Client: The target is a DUF192 domain-containing protein from Actinomycetes: MRRTASVLAALVLLSGCGAPTSTVTIGEQTFTVEVARTPDAQRAGLSDRDDVPAGTGMLFPFDEPGPREVWMARTRVPLDIAWILDSQLVAVETLPPCELDVVTDCPTYASPGDVDTLLEVPAGALGKVEVGETVQVLTQ

The starting minibinder is: ARVLYLIEFDGNRFSVGVDDDGRPFLLVRIDPDPDEDLDEALDRAERIYERFLERYPEYEEYEVVFQIRFVNGGEPIIYVFVVEREDDQ

Structure prediction before any mutation:
């Protein structure tokens, strides 16, 4: 009597299929951010949001280094913004909300020169970071 | 914040946007020189805009907004001028 037991090993390859998210680290701060890659997403930014939870925000990668300008029209929450070039923090600003009916009355805010990335997080979150710190972006 | 489309021309920045009604606008930000008063800064803004239109005449139809920003050791003061394109009819 010959009975050979065959062990059938099923190899299940699990593919990670999720919405792209990014983790941004500056100094000891870490944020989980939405990434605004398209022109339409960048023009919308964080407008019309009633809240931006702590530890979250939005990252704006630009195709090339260059001067940039933003405004807070229809942005209901105050934000800290970080201007970034070559993975280094070049400036931090705190921007107040602007809910004016005439949006062209909302002030604009210029980058301090060429930048390749903008990060936006809740106001106060970047209070301890220093210009020149390395900005690490990890896509999940 | 919301990103504006930026045009650099002749050492100045011009921001292109669309307001909530879908109307295009051209925004010219002027940071006055230290000894420049509001009238002088506005005159300079108008000259900068006229030169811009010589290069980019397609923006002649846009609503134009001048933002003149004075920094006085504290909070900035921003004067906003909207230039009407149409004569009274």
């Amino acid at each position: 009597m010959r009975r050979t037991a065959s062990v059938l090993a099923a190899l299940v390859l699990l593919s990670g299929c999720g919405a792209p998210t990014s983790t941004v680290t500056i100094g000891e701060q870490t944020f989980t951010v939405e990434v605004a890659r398209t022109p339409d997403a960048q023009r919308a930014g964080l407008s019309d949001r009633d809240d931006v939870p702590a530890g979250t925000g939005m990252l704006f990668p630009f195709d090339e280094p260059g001067p940039r300008e933003v405004w807070m029209a229809r942005t209901r929450v105050p934000l800290d913004i970080a201007w970034i070039l070559d993975s280094q923090l070049v400036a931090v600003e705190t921007l107040p909300p602007c809910e004016l009916d005439v949006v062209t009355d909302c002030p604009t805010y210029a980058s301090p020169g060429d930048v390749d990335t903008l990060l936006e997080v809740p106001a106060g979150a970047l209070g301890k970071v220093e210009v020149g710190e390395t900005v690490q972006v990890l896509t999940q | 914040a919301r990103v504006l489309y930026l045009i650099e021309f002749d050492g100045n920045r011009f921001s292109v946007g669309v307001d909530d009604d879908g109307r295009p606008f051209l925004l010219v930000r002027i940071d006055p020189d230290p000894d420049e008063d509001l009238d002088e800064a506005l005159d300079r803004a108008e000259r900068i805009y006229e030169r811009f239109l010589e290069r980019y005449p397609e923006y002649e139809e846009y609503e134009v907004v001048f933002q003149i920003r004075f920094v006085n050791g504290g909070e900035p003061i921003i004067y906003v001028f909207v230039v009407e394109r149409e004569d009274d009819q």

Where does it sit?

Consultant: Every structure here, and every gain, loss or tie, is computed rather than measured. The binder's N-terminal loop lies along target Glu69 to Trp71 and reaches Gln42, Phe60 and Phe62. Its strands cover target Pro67 and Thr104 to Thr108.

Client: Binder Ala1 packs against target Val70 and hydrogen-bonds through its backbone to Glu120; binder Asp19 grazes target Val103. Where does the A1F, D19A mutant stand against the start?

Consultant: Far behind in predicted binding, with no reliable placement. Phenylalanine may be too bulky for the buried tip, though D19A could contribute.

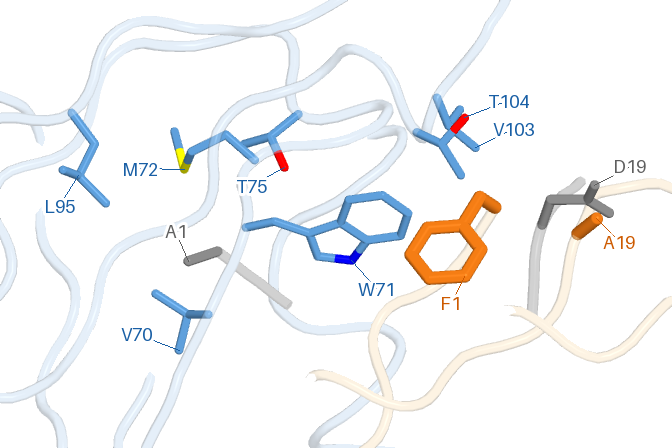
A1F and D19A overlaid on the earlier pose near target Val70 and Val103, with old side chains gray, new ones orange and target residues blue. Throughout, dashed lines are the polar contacts of just the one model drawn; the text goes by what most predictions agree on, which may be fewer bonds.

Client: Binder Val3 contacts target Gln42, Phe60 and Phe62, and binder Leu27 meets target Thr108. Should V3T with L27F improve things?

Consultant: No, expect a decline, and an uncertain pose. A hydroxyl may suit those aromatic neighbours poorly, or Phe27 may crowd the interface.

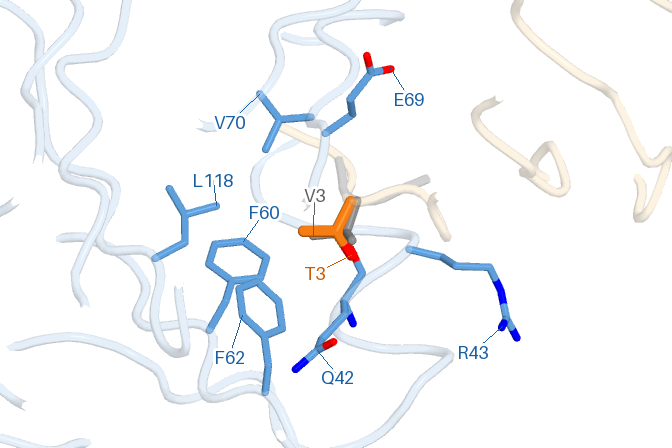
V3T beside target Gln42, Phe60 and Phe62.

Client: Binder Leu6 lies against target Pro67 and Arg68. True or false: L6T, with A1G at the tip, weakens binding.

Consultant: False; predicted binding barely shifts. Gly1 trades target Val70 packing for a backbone hydrogen bond to Leu46, while Thr6 only brushes the target. Gains and losses may cancel.

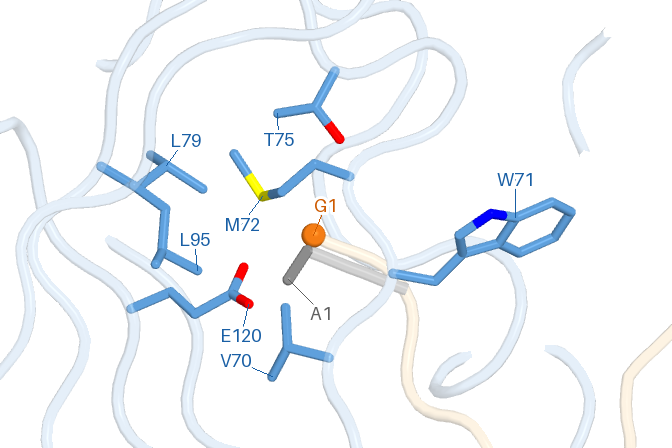
A1G near target Val70 and Glu120.

Client: Binder Leu4 pairs backbones with target Glu69 and packs against it, Trp71 and Thr108. Binder Arg13 skims the Pro67 region. How would L4I with R13L change the interaction?

Consultant: It is predicted to weaken greatly, leaving no dependable pose. Isoleucine branches next to the backbone and might disturb that pairing, but losing arginine near target Glu69 could also matter.

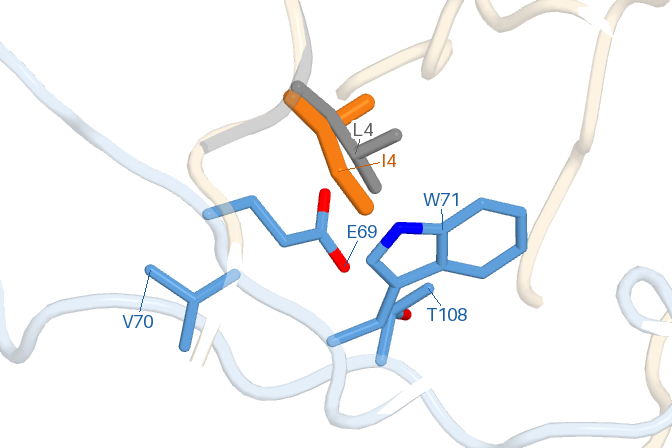
L4I beside target Glu69, Trp71 and Thr108.

Client: Return to binder Val3, by the target phenylalanines, and Leu27, on target Thr108. How does V3L with L27I stack up?

Consultant: Ahead in the predictions, so it becomes the running best. Leu3 keeps target Gln42 and Phe62 but leaves Phe60, Ile27 meets target Trp71, and binder Leu6 adds Glu69. The hydrophobic fit may be better, though neither substitution is tested alone.

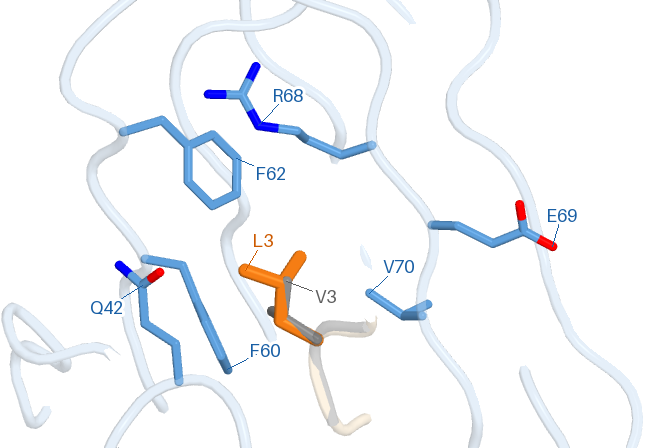
V3L among target Gln42, Phe60 and Phe62.

Client: Binder Ser15 hydrogen-bonds to target Glu69, while binder Val18 has no lasting contact. Where does S15P with V18Y stand?

Consultant: Predicted ahead, and both carry forward. Pro15 rests against target Glu69, Tyr18 grazes target Trp71, and binder Arg29 gains a salt bridge to Glu69. That charge pair may more than replace the serine's bond.

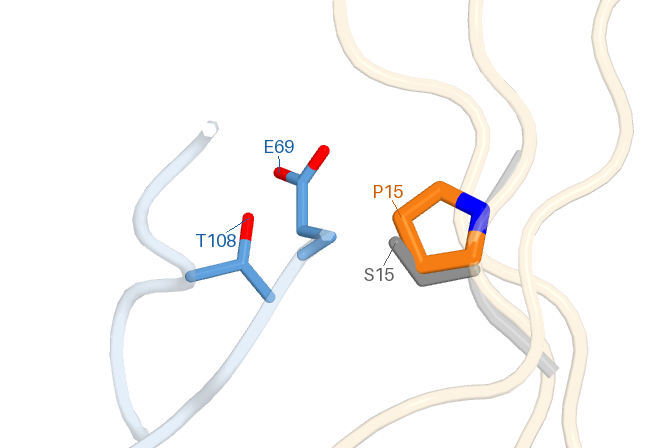
S15P near target Glu69 and Thr108.

Client: Binder Gln67 hydrogen-bonds to the backbone of target Thr104 and Cys106. Should we expect Q67K to help?

Consultant: Yes, improvement is expected, making this the running best. Lysine keeps those bonds, and its charged amine may suit backbone carbonyls near acidic target Asp105. Some contacts fade elsewhere, while binder Leu4 gains target Val70, Tyr18 gains Arg43, and Asp20 gains Val103.

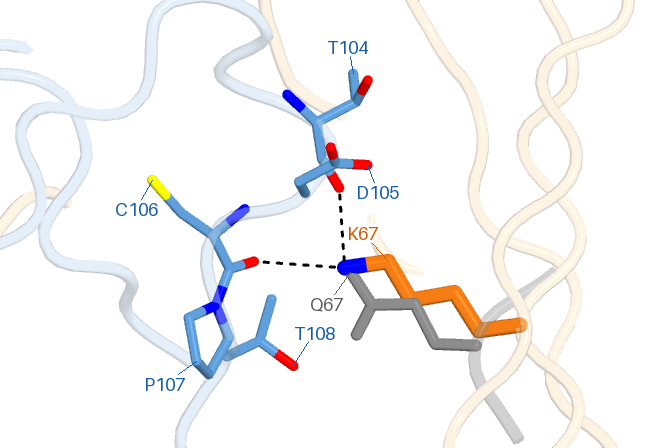
Q67K beside target Thr104, Asp105 and Cys106.

Client: Binder Ala1 still sits on target Val70, and Pro15 now only skims Glu69. True or false: A1G with P15S weakens binding.

Consultant: True, by a large predicted margin. Gly1 bonds to target Leu46 and Ser15 regains Glu69, but binder Leu4 loses Val70 and Asp20 loses Val103. The added hydrogen bonds apparently cannot offset altered packing and greater flexibility.

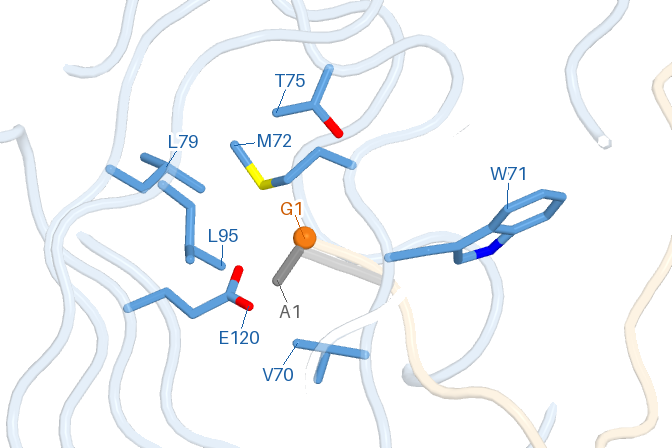
A1G near target Val70, Met72 and Glu120.

Client: Binder Val80 and Val82 lie just within reach of target Thr104. What would V80T with V82T do?

Consultant: Probably nothing to predicted binding, so the valines stay. The threonines make equally faint contact, suggesting this edge tolerates polar groups of similar size.

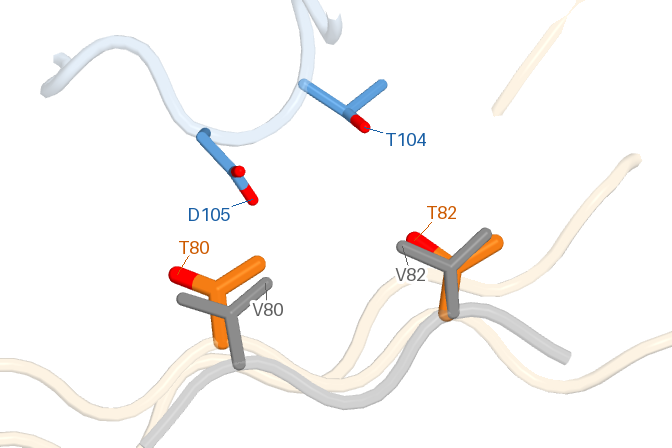
V80T and V82T near target Thr104 and Asp105.

Client: Binder Tyr5 has no steady target partner. How does Y5D, with A1G beside target Val70, compare with the running best?

Consultant: Behind it, as modelled. Asp5 forms a salt bridge with target Arg43 and Gly1 bonds to Leu46, yet binder Arg2, Leu3 and Leu4 each lose some packing. A new charge pair seemingly cannot rescue a loosened loop.

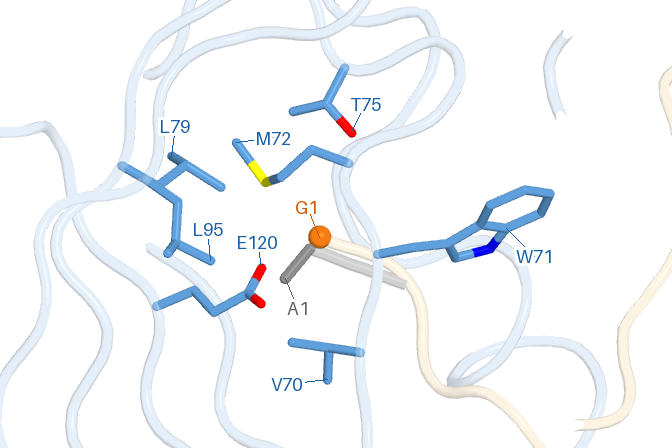
A1G near target Val70, Leu95 and Glu120.

Client: Binder Leu6 spans target Pro67, Arg68 and Glu69. Where does L6I stand?

Consultant: Behind in predicted binding. Isoleucine retains only Glu69, so leucine's shape may cover this stretch better. That explanation is incomplete, since the earlier Thr6 mutant loses packing without an overall penalty.

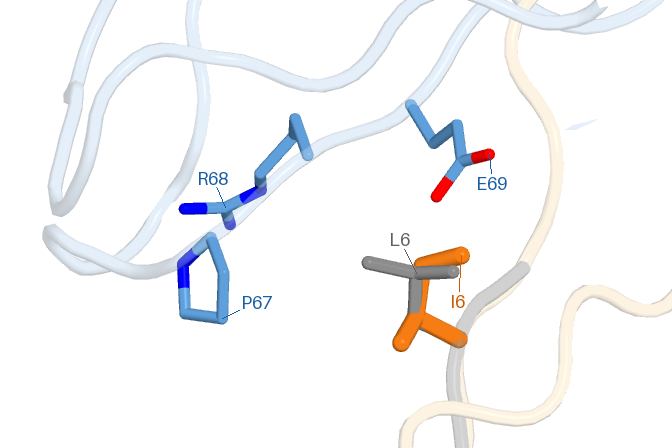
L6I beside target Pro67, Arg68 and Glu69.

Client: Binder Leu4 now packs against target Glu69, Val70, Trp71 and Thr108, and Asp19 remains at the edge of Val103. Should L4H with D19F improve things?

Consultant: No, expect a steep decline, without a trustworthy pose. A polar ring may fit leucine's place badly, although Phe19 could share the blame.

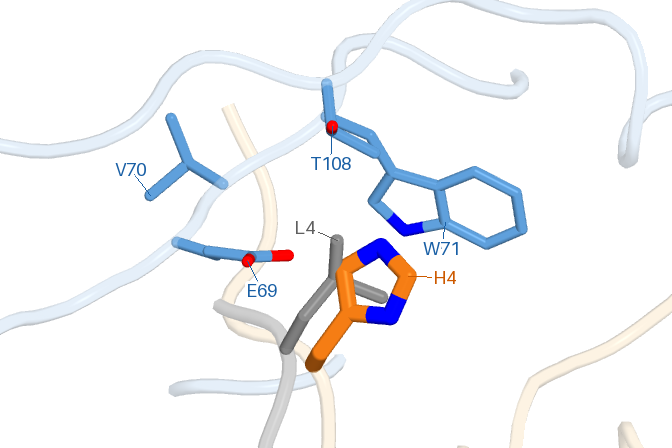
L4H among target Glu69, Val70, Trp71 and Thr108.

Client: True or false: A1K alone, replacing the alanine by target Val70 and Glu120, weakens binding.

Consultant: True, the predicted loss is large and the placement uncertain. Despite the nearby acid, a long charged side chain probably lacks room, consistent with the phenylalanine mutant.

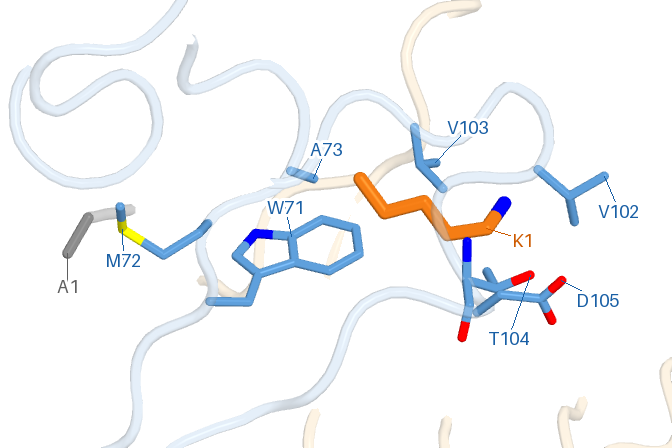
A1K overlaid on the earlier pose near target Trp71, Met72 and Ala73.

Client: Binder Glu8 now hardly reaches target Pro67. How would E8L change the interaction?

Consultant: No real change is predicted, so Glu8 stays. Leu8 packs against target Pro67, and binder Arg13 leaves that proline for a salt bridge with Glu69. Other packing is lost, making this look like an even exchange.

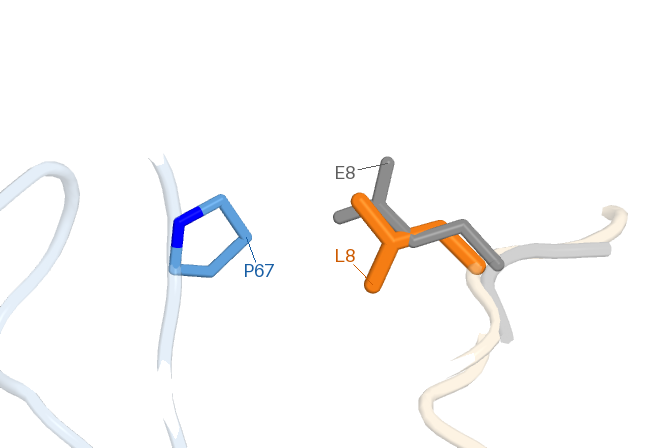
E8L beside target Pro67.

Client: How does A1G with L6V stack up, shortening the binder side chains on target Val70 and on Pro67 to Glu69?

Consultant: Predicted behind the running best. Val6 keeps leucine's partners and Gly1 bonds to target Leu46, but binder Leu4 again loses Val70, and Tyr18 loses Arg43. Glycine is a plausible cause, though valine may contribute.

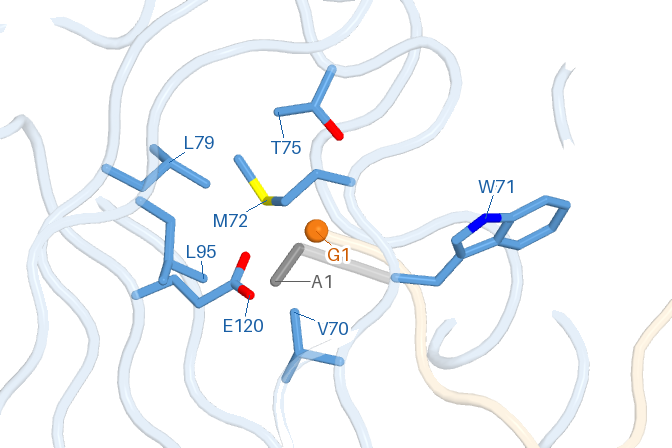
A1G near target Val70, Trp71 and Glu120.

Client: Binder Glu86 makes no persistent target contact. Where does E86S stand when paired with A1G at the Val70 site?

Consultant: Behind, according to the predictions. Ser86 also stays clear of the target, while Gly1 bonds to Leu46 and binder Leu4 loses Val70. That loss recurs in every Gly1 mutant of this running best, suggesting alanine helps seat the loop. The starting design lacks that Leu4 contact, perhaps explaining its tolerance.

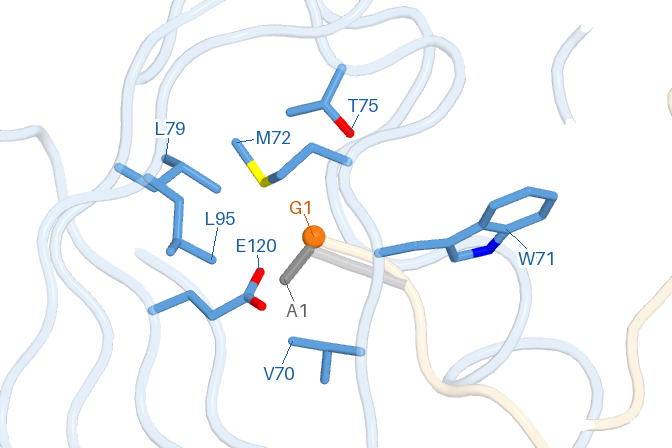
A1G near target Val70, Leu79 and Glu120.

Client: Binder Pro15 lightly touches target Glu69. Should we expect P15E to improve binding?

Consultant: No, expect a large decline, with no convincing pose. Glutamate probably repels target Glu69, a problem neither proline nor serine presents.

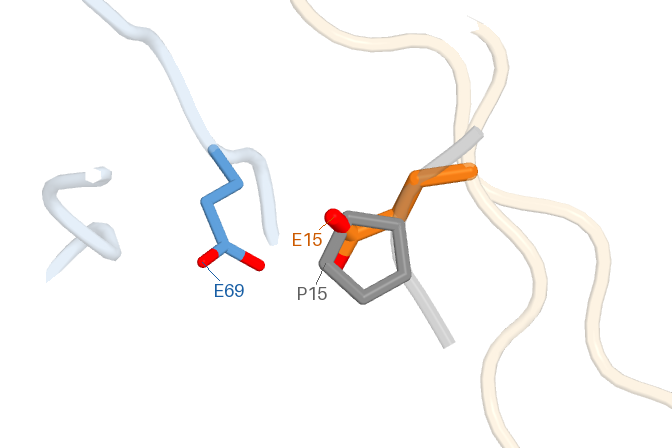
P15E beside target Glu69.

Client: Which design is best overall?

Consultant: The one carrying V3L, S15P, V18Y, L27I and Q67K, which is predicted to bind far better than the start and has a confidently modelled interface: ARLLYLIEFDGNRFPVGYDDDGRPFLIVRIDPDPDEDLDEALDRAERIYERFLERYPEYEEYEVVFKIRFVNGGEPIIYVFVVEREDDQ

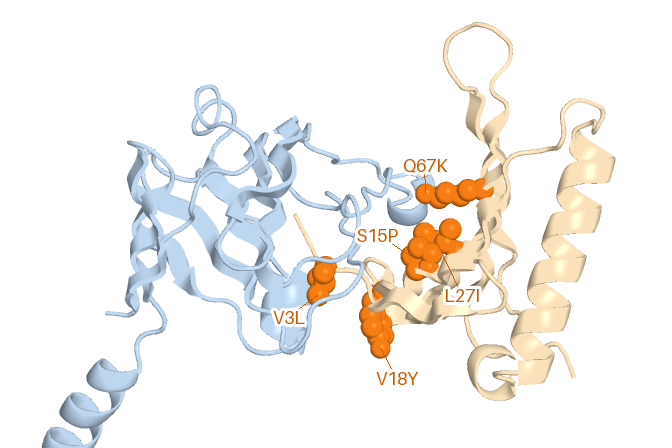
The final complex, with the target pale blue, the binder pale orange and side chains differing from the start as orange spheres.

Client: What does this target want from a binder?

Consultant: The predictions favor a snug N-terminal loop whose backbone bonds to target Gln42, Glu69, Trp71 and Glu120. They favor small alanine at binder position 1 and leucines at 3, 4 and 6, packed against the target's Phe62 and its Pro67 to Trp71 stretch. Binder Arg2 and Phe25, never varied, also lie against Trp71.

Around that core, they favor Lys67 donating hydrogen bonds to the target backbone at Thr104 and Cys106, and uncharged Pro15 beside target Glu69. Binder Arg29 pairs with that acid, and Asp20 with target Arg74. Leu3, Pro15, Tyr18 and Ile27 enter through paired substitutions, so their individual worth is uncertain. Binder positions 8, 80 and 82 appear tolerant.

They disfavor bulk at binder position 1, isoleucine at 6 and an acid at 15. Less certainly, they argue against glycine at 1, threonine at 3, replacing Leu4, or trading the loop's packing for an extra polar contact.